The target is ribosome maturation factor RimP from Actinomycetota.

Target sequence: MSLSEKITELVQPAVESAGFFLEDVHVLSPGSHRIITCIVDGQTPLNLDQVTSVSRNISELLDTADFMGETAFTLEVTSPGVDRPLTLPRHWQKNVKRLVKVVNLDGSVVSGRILAVEESHVILIEDIKGKSKEHTVAFADVKRATVEIEFNRKGDL

Starting minibinder sequence: QPPPPRVPVIRVILNRFEEFEDEDVLVFITRTFEFDRNGNLLSIEIEIRILFPDGSVRYRRFRR

Predicted starting complex, target first:
């Protein structure tokens, strides 16, 4: 089990108890200084006080974990950036009405606006010259999906 | 500059994407807070990136 997997297992309960999702854990060691990055998110806007509190709890857990060794580290707790891939249904749900680019496992590419998120798939609407094309994209077929940056985003299609 | 002591620095990084009153621009705001293990605030950095439709970017950074 990798160091990032051990950290994930250790800290996930504390993140969930604070009402967040643990999206990812990264471990980097630039110049022998270890940086542990925990990416956290929630269904509602992140409250600084809650994130700071959970960050302190994570720090305490890591300080007492034997698998961390004696090396000093910096703990980063961060919200996701806009370019982070959508990998779970809740990521898609949070981005309903946004434009996404989907690269499928077979190499095909679909672009469209998220209309609906279902248990096993999403419905995208691609608008070309006033005509709408509906795409059904199964989650199991997706290699990578990212929100595309838009200007003049409209409320309705 | 000596390395920090064995007490870790905790960074909290909050990213926010906003559409402000200026249509045709997107604003990305990153707030970085650094704390010691006792919860004392060591620094705040605010990074603002403004993305324009022509693909140009304006960038501002504030640090305390």
């Amino acid at each position: 089990m990798s160091l990032s997997e051990k950290i994930t297992e250790l800290v996930q309960p504390a993140v969930e108890s604070a009402g967040f999702f643990l999206e990812d854990v990264h471990v980097l060691s630039p110049g022998s200084h270890r940086i542990i990055t925990c990416i956290v998110d929630g269904q509602t806007p992140l409250n600084l006080d809650q994130v700071t509190s959970v960050s302190r709890n994570i720090s305490e857990l890591l300080d007492t974990a034997d698998f961390m060794g004696e090396t000093a580290f910096t703990l980063e707790v961060t919200s996701p950036g806009v370019d982070r891939p959508l990998t779970l249904p809740r990521h898609w749900q949070k981005n309903v009405k946004r434009l996404v680019k989907v690269v499928n496992l077979d190499g095909s590419v679909v672009s469209g606006r998220i209309l609906a998120v279902e248990e096993s798939h999403v419905i995208l609407i691609e608008d070309i010259k006033g005509k709408s094309k509906e795409h059904t994209v199964a989650f199991a077929d997706v290699k990578r999906a990212t929100v595309e940056i838009e200007f003049n985003r409209k409320g309705d299609l | 500059q000596p390395p920090p002591p064995r007490v870790p620095v905790i960074r909290v990084i909050l990213n926010r994407f906003e559409e402000f009153e200026d249509e045709d621009v997107l604003v990305f705001i990153t707030r970085t807070f650094e704390f010691d293990r006792n919860g004392n605030l060591l620094s705040i950095e605010i990074e603002i990136r403004i993305l324009f439709p022509d693909g140009s970017v304006r960038y501002r950074r504030f640090r305390r």

All structures and outcomes here are computed: a predicted interface, not a laboratory assay, decides how each mutant ranks.

## Mutant 1

The binder mutant p.Ile10Met + p.Phe17Leu ranks level with its parent, the starting design, which is retained. In the binder's first strand, Ile10 rests against target helix residues Arg56 and Ser59, whereas methionine meets Ser55 and Arg56. Leu17 exchanges phenylalanine's contact with target Arg98 for one with Val82. Both side chains remain hydrophobic and find partners, which may explain the tolerance.

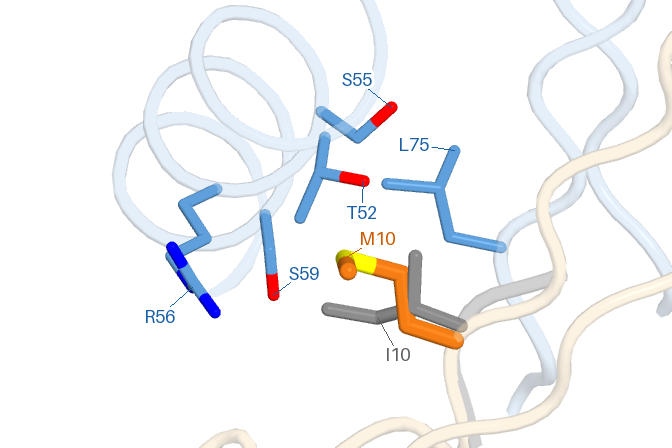
Binder substitution p.Ile10Met near target Ser55, Arg56 and Ser59, with the old side chain gray, the new one orange and target residues blue. Only one of the repeated predictions is pictured each time, with dashes for its possible hydrogen bonds; the discussion ignores those that don't recur across predictions.

## Mutant 2

The combination p.Phe17Ala + p.Asp24Glu + p.Phe35Lys is computed to be unfavorable. Ala17 is too short to keep the contact with target Arg98. In the binder's second strand, Lys35 replaces aromatic packing against target Thr52 with a hydrogen bond, while position 24 remains marginal. Removing two rings plausibly costs more buried surface than the new bond repays.

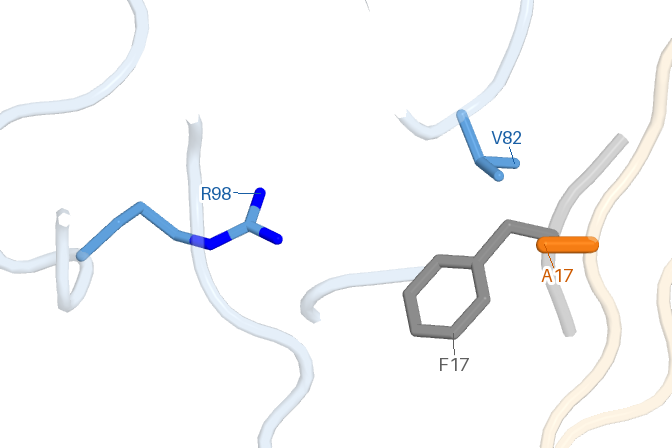
Binder substitution p.Phe17Ala near target Val82 and Arg98.

## Mutant 3

With p.Phe17Leu + p.Glu23Asp, the ranking is essentially unchanged. Binder Leu17 again gives up target Arg98 and this time only grazes Val82. Loop position 23 has no consistent partner in either form. The ring at binder position 17 thus appears dispensable when leucine takes its place.

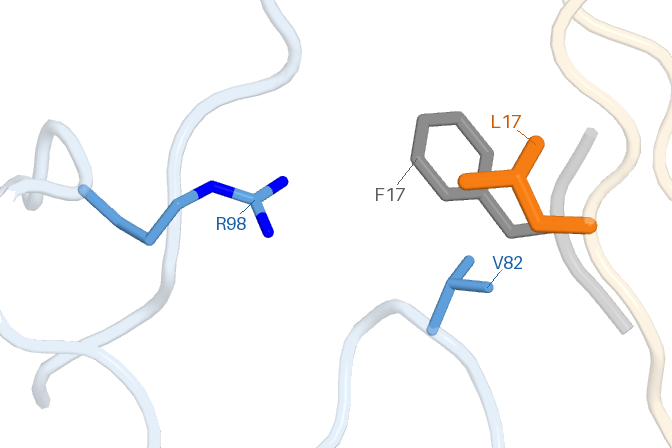
Binder substitution p.Phe17Leu near target Val82 and Arg98.

## Mutant 4

The pair p.Val12Ile + p.Glu34Asp is superior by the score and becomes the parent. In the binder's first strand, Val12 contacts target Val51, while isoleucine also reaches Leu48, Thr52 and Ser55 on the same helix. Its extra carbon probably fills spare room while keeping the beta branching that suits a strand. Binder position 34 stays out of contact, making Ile12 the likelier cause, although it is not tested alone.

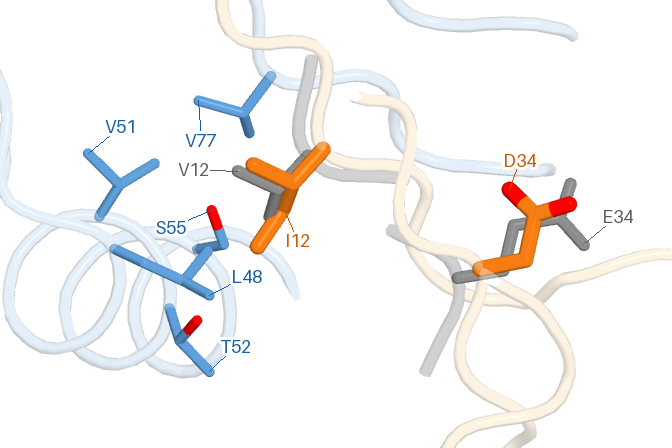
Binder substitutions p.Val12Ile + p.Glu34Asp with target Leu48, Val51, Thr52, Ser55 and Val77.

## Mutant 5

Introducing p.Val7Asp + p.Arg11Tyr ranks the binder far lower. Binder Arg11 pairs through its backbone with target Leu75 and Val77 and forms a salt bridge with Glu76. Tyrosine preserves the pairing and lies against target Thr74 and Glu76, but offers no positive charge. Asp7, in the binder's opening loop, loses a faint contact with target His33. The missing salt bridge is the more obvious suspect.

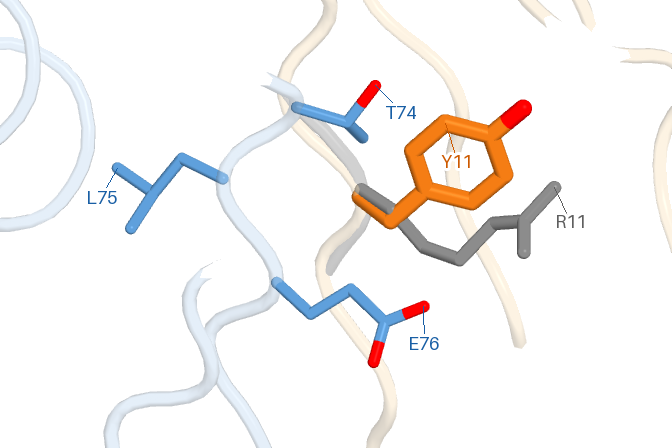
Binder substitution p.Arg11Tyr beside target Thr74, Leu75 and Glu76.

## Mutant 6

The triple mutant p.Val7His + p.Val9Tyr + p.Ile12Tyr is greatly inferior by the score. The prediction cannot place the binder reliably, so its new contacts are unknown. In the parent, binder Val9 pairs with target Leu75 and Ile12 fits against the target helix. Large rings might crowd this junction of strand and helix.

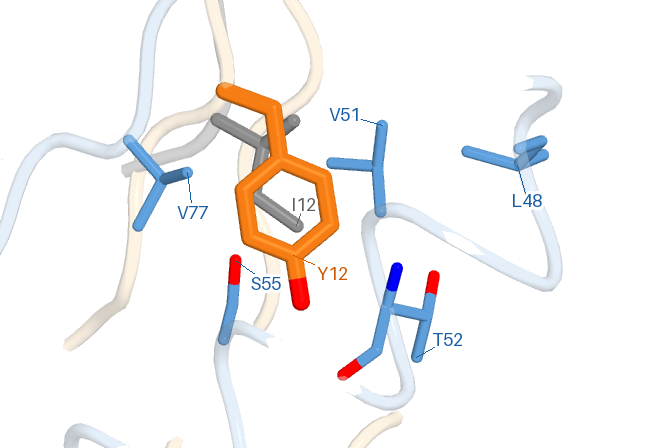
Binder substitution p.Ile12Tyr with target Leu48, Val51, Thr52, Ser55 and Val77.

## Mutant 7

For p.Glu19Gln + p.Glu21Leu, the computed effect is neutral. At the far end of the binder's first strand, Gln19 trades a salt bridge with target Arg98 for a hydrogen bond to the Glu150 backbone. Binder loop residue 21 touches target Asn152 as either glutamate or leucine. Neither negative charge seems essential.

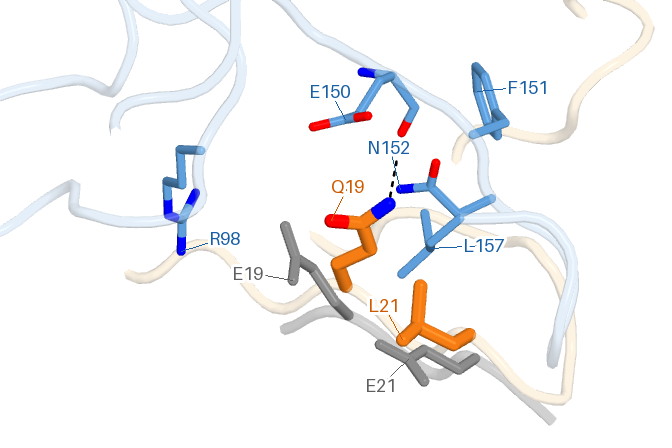
Binder substitutions p.Glu19Gln + p.Glu21Leu near target Arg98, Glu150, Phe151 and Asn152.

## Mutant 8

The substitutions p.Arg11His + p.Phe28Ile are computed to be strongly unfavorable. Binder His11, shorter than arginine and mostly uncharged, makes no salt bridge with target Glu76. In the binder's second strand, Ile28 largely loses the ring's contacts with target Val82 and Ile149. The backbone bond from binder Val9 to target Leu75 also disappears, so several losses could contribute.

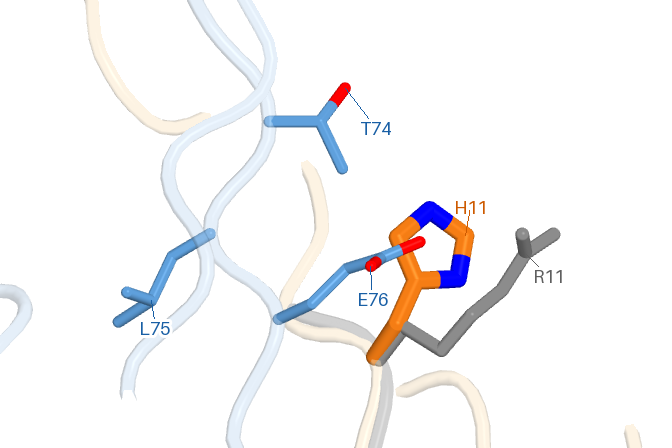
Binder substitution p.Arg11His beside target Thr74, Leu75 and Glu76.

## Mutant 9

A much lower rank follows from p.Ile13Phe + p.Asp24Ser. Binder Phe13 maintains strand pairing with target Val77 and Ser79, but loses a hydrogen bond to Thr78 and spreads onto Glu76. Binder Arg11 simultaneously loses its salt bridge to that glutamate, suggesting that the ring displaces it. Binder Ser24 gives up only faint contacts with target Phe151 and Asn152.

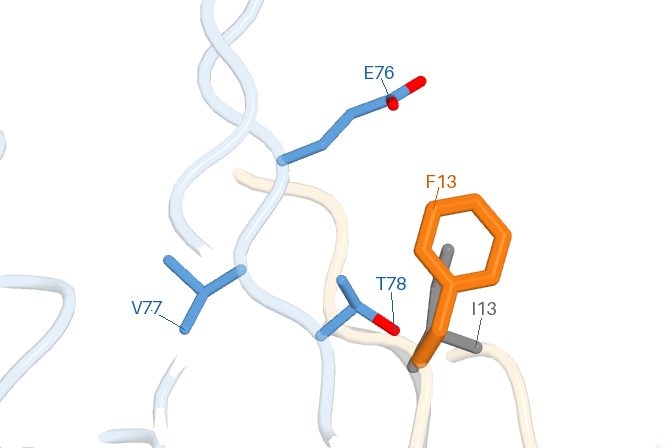
Binder substitution p.Ile13Phe beside target Glu76, Val77 and Thr78.

## Mutant 10

Although chemically conservative, p.Arg11Lys + p.Phe28Met + p.Phe33Met is far inferior by the score. Binder Lys11 retains the charge but forms no salt bridge with target Glu76, perhaps because it lacks arginine's reach and forked tip. Binder Met28 only brushes target Val82 and loses Ile149, while Met33 preserves the contact with target Leu48. As in mutant 8, the effects at binder positions 11 and 28 cannot be separated.

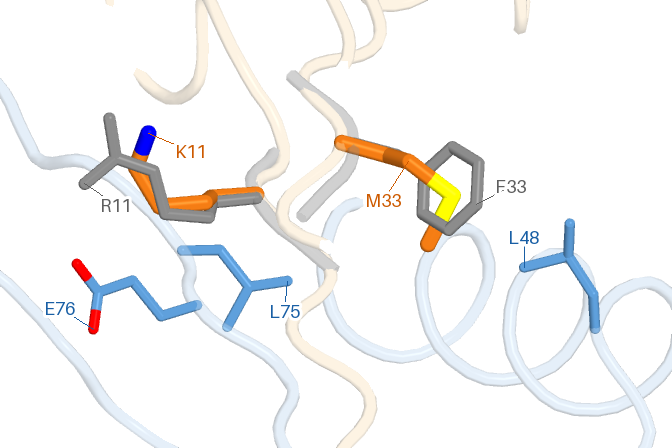
Binder substitutions p.Arg11Lys + p.Phe33Met with target Leu48, Leu75 and Glu76.

## Mutant 11

The mutant p.Glu19Arg + p.Phe33Ala ranks below the parent. Charge reversal moves binder residue 19 from target Arg98 to Phe151 and a salt bridge with Asp156. Ala33, in the binder's second strand, scarcely reaches target Leu48. Since glutamine is tolerated at 19 and arginine finds new partners, lost hydrophobic cover at 33 is a reasonable, unproven explanation.

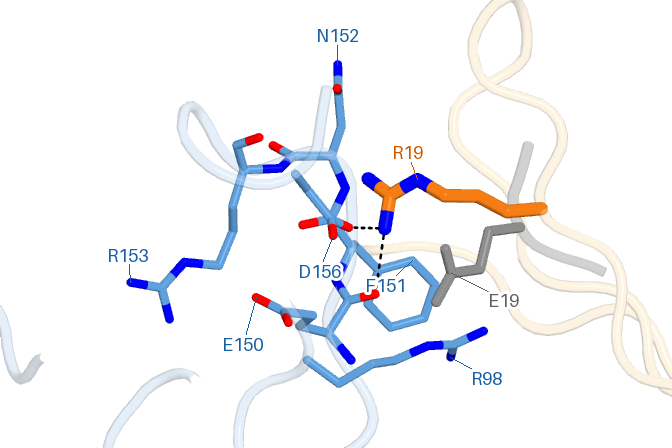
Binder substitution p.Glu19Arg near target Arg98, Phe151 and Asp156.

## Mutant 12

Together, p.Ile13Leu + p.Asp24Glu are computed to be unfavorable. Binder Leu13 keeps isoleucine's backbone bonds and its contact with target Thr78, adding Glu76, while Glu24 remains peripheral. These contacts do not explain the decline. Beta branching at binder position 13 may help hold the strand's shape, which would also fit the phenylalanine result.

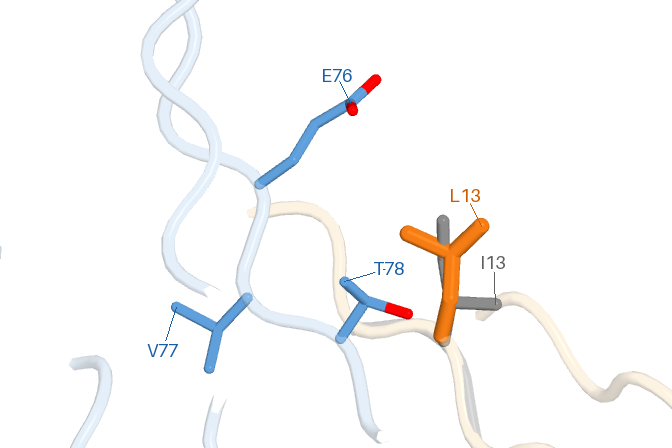
Binder substitution p.Ile13Leu beside target Glu76, Val77 and Thr78.

## Mutant 13

With p.Pro5Lys + p.Leu26His, the binder ranks higher, and both substitutions pass into the new parent. In the binder's second strand, His26 keeps leucine's contacts with target Ile149 and Phe151 and adds a hydrogen bond to the Glu150 backbone. A polar ring plausibly suits this loop, where exposed backbone lies between hydrophobic side chains. Binder position 5 has no stable contact before or after, though removing proline could change loop flexibility.

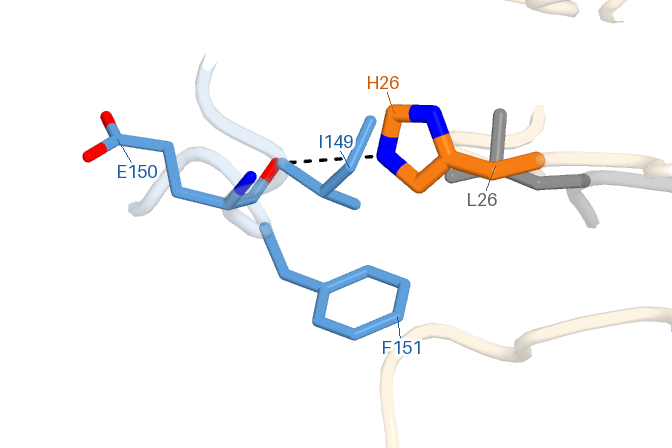
Binder substitution p.Leu26His beside target Ile149, Glu150 and Phe151.

## Mutant 14

The pair p.Ile10Gly + p.Asn15Asp is inferior by the score. The binder shifts, and Gly10 pairs with target Leu75 in place of Val9 but has no side chain to cover Ser55, Arg56 and Ser59. Binder Asp15 lacks the amide donor with which asparagine bonds to the target Ser79 backbone. The salt bridge from binder Arg11 to target Glu76 also breaks. Either substitution could loosen the strand.

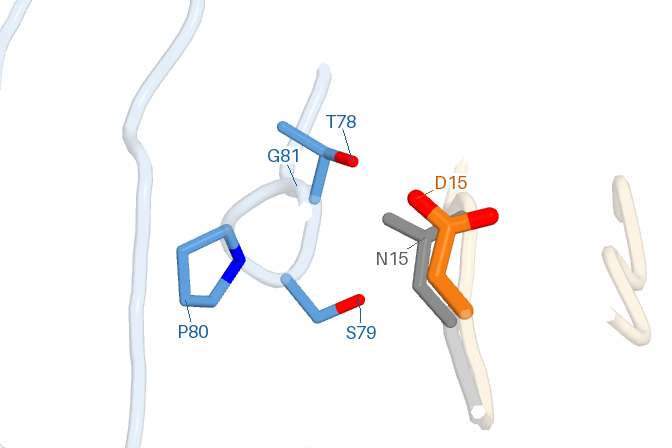
Binder substitution p.Asn15Asp near target Thr78, Ser79, Pro80 and Gly81.

## Mutant 15

Combining p.Ile10Gln + p.His26Leu is computed to be highly unfavorable. Binder Gln10 replaces packing along the target helix with a hydrogen bond to Ser55, and restoring Leu26 removes the bond to the target Glu150 backbone. Leu26 is compatible with earlier parents, so the size of the drop suggests that polarity at position 10 also matters, consistent with the tolerance of methionine there.

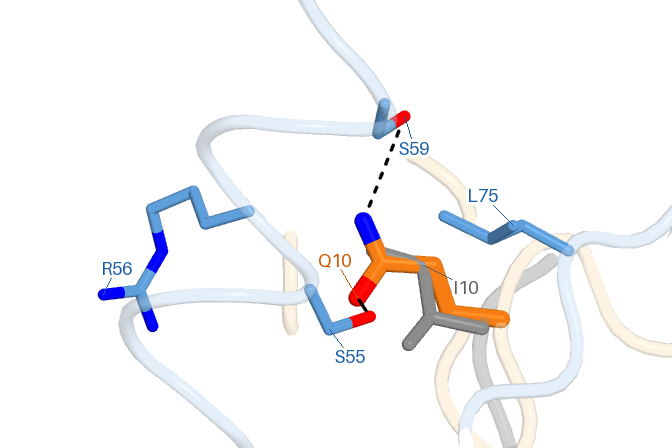
Binder substitution p.Ile10Gln near target Ser55, Arg56, Ser59 and Leu75.

## Mutant 16

The set p.Arg6Gln + p.Ile12Phe + p.Ile13Phe ranks far beneath the parent. No dependable arrangement of the complex emerges. In the parent, binder Arg6 has no regular partner, whereas Ile12 meets the target helix and Ile13 lies against target Thr78. Excess bulk on both faces of the binder strand is a plausible cause.

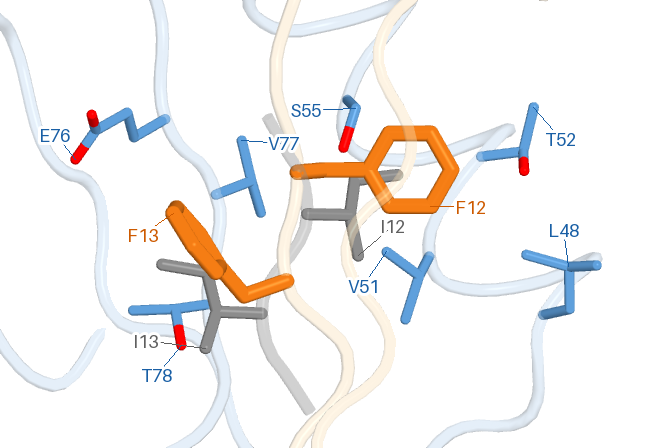
Binder substitutions p.Ile12Phe + p.Ile13Phe with target Leu48, Val51, Thr52, Ser55 and Glu76 to Thr78.

## Mutant 17

For p.Val9Trp + p.Ile12Tyr + p.Phe17Tyr, the result is markedly inferior by the score. Binder Trp9 loses the backbone bond to target Leu75, Tyr12 loses target Leu48, and Tyr17 keeps target Ile149 but not Val82 or Arg98. Unchanged binder Ile10 also leaves the target helix, suggesting that the larger side chains pry the surfaces apart.

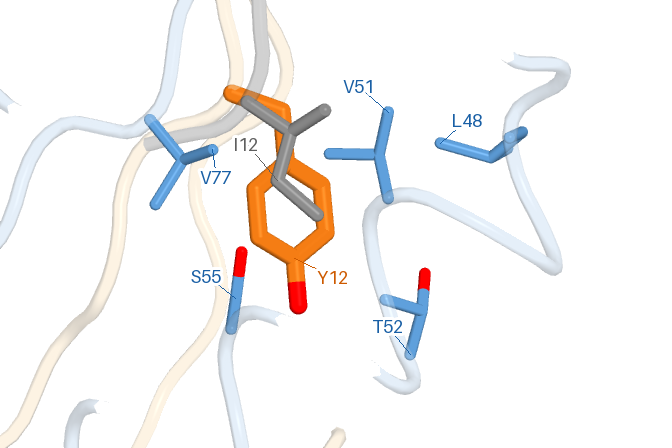
Binder substitution p.Ile12Tyr with target Leu48, Val51, Thr52, Ser55 and Val77.

## Mutant 18

The combination p.Pro8Glu + p.Val9Leu + p.Asp24Asn is computed to be favorable and becomes the parent. Unlike proline, binder Glu8 has a backbone amide hydrogen. It exchanges a bond to target Thr74 for backbone pairing with Phe73, and contacts His33 and Ala72. Binder Leu9 keeps its pairing with target Leu75 and adds contact with Thr74, while Arg6 gains bonds to target Asp63 and Ala65. Extended strand pairing may outweigh the losses, which include binder residue 24's hold on target Phe151 and Asn152 and part of Ile10's helix contact.

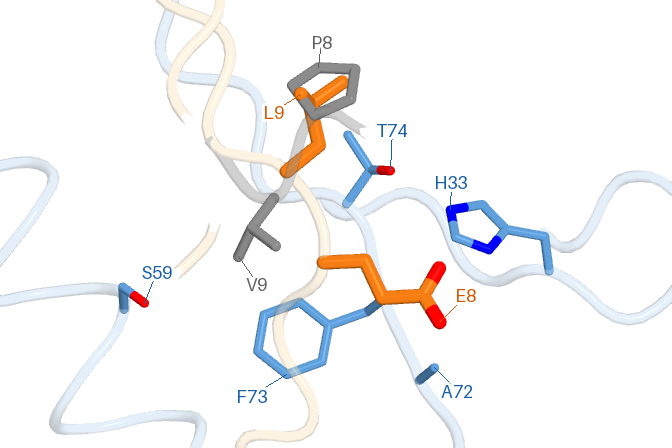
Binder substitutions p.Pro8Glu + p.Val9Leu near target His33, Ala72, Phe73 and Thr74.

## Mutant 19

The mutant p.Leu9Phe + p.Phe35Leu + p.Gly39Ala ties with the parent, which stays in place. Binder Phe9 preserves pairing with target Leu75 but loses the Thr74 contact, and position 35 remains at the fringe of target Thr52. Ala39, in the binder's third strand, gains contact with target Arg56. Small gains and losses may cancel, and a ring at 9 is evidently not always disruptive.

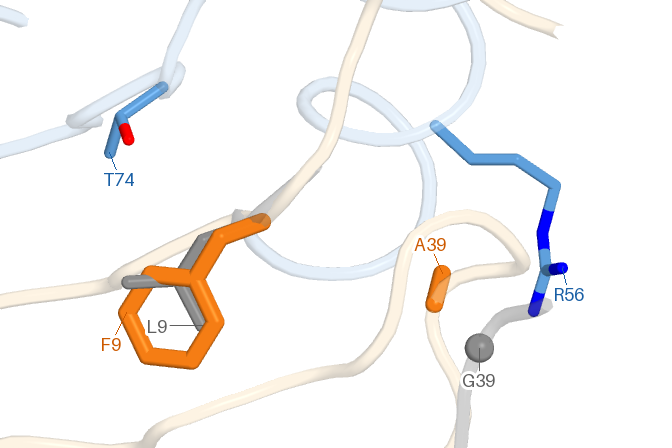
Binder substitutions p.Leu9Phe + p.Gly39Ala near target Arg56 and Thr74.

## The resulting design

The best design is mutant 18, which ranks far above the start and has a confidently predicted interface. It carries p.Pro5Lys + p.Pro8Glu + p.Val9Leu + p.Val12Ile + p.Asp24Asn + p.Leu26His + p.Glu34Asp.

Final sequence: QPPPKRVELIRIILNRFEEFEDENVHVFITRTFDFDRNGNLLSIEIEIRILFPDGSVRYRRFRR

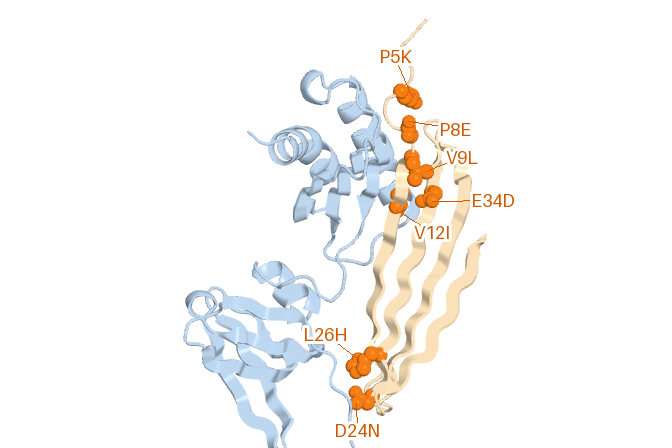
The whole final complex, with the target pale blue, the binder pale orange and side chains that differ from the start shown as orange spheres.

## What the predictions favor

The predictions favor a binder strand paired along target Phe73 to Ser79, preceded by a loop in which binder Arg6 bonds to the backbone around target Asp63. Along that strand, they favor a residue able to donate a backbone hydrogen bond at binder position 8, leucine at 9, arginine at 11 opposite target Glu76, isoleucine at 13 against target Thr78, and asparagine at 15 beside target Ser79.

Facing the target helix, the binder does best with a hydrophobic side chain at 10, isoleucine at 12 and a sizable nonpolar group at 33. Toward target Val82 and Ile149 to Phe151, the preferred binder residues are phenylalanine or leucine at 17, histidine at 26 and phenylalanine at 28.

The binder changes to avoid are replacement of Arg11, aromatic rings at 12 or 13, leucine at 13, glycine or glutamine at 10, and alanine at 17 or 33. Every mutant combines substitutions, so each of these preferences is an inference about predicted binding.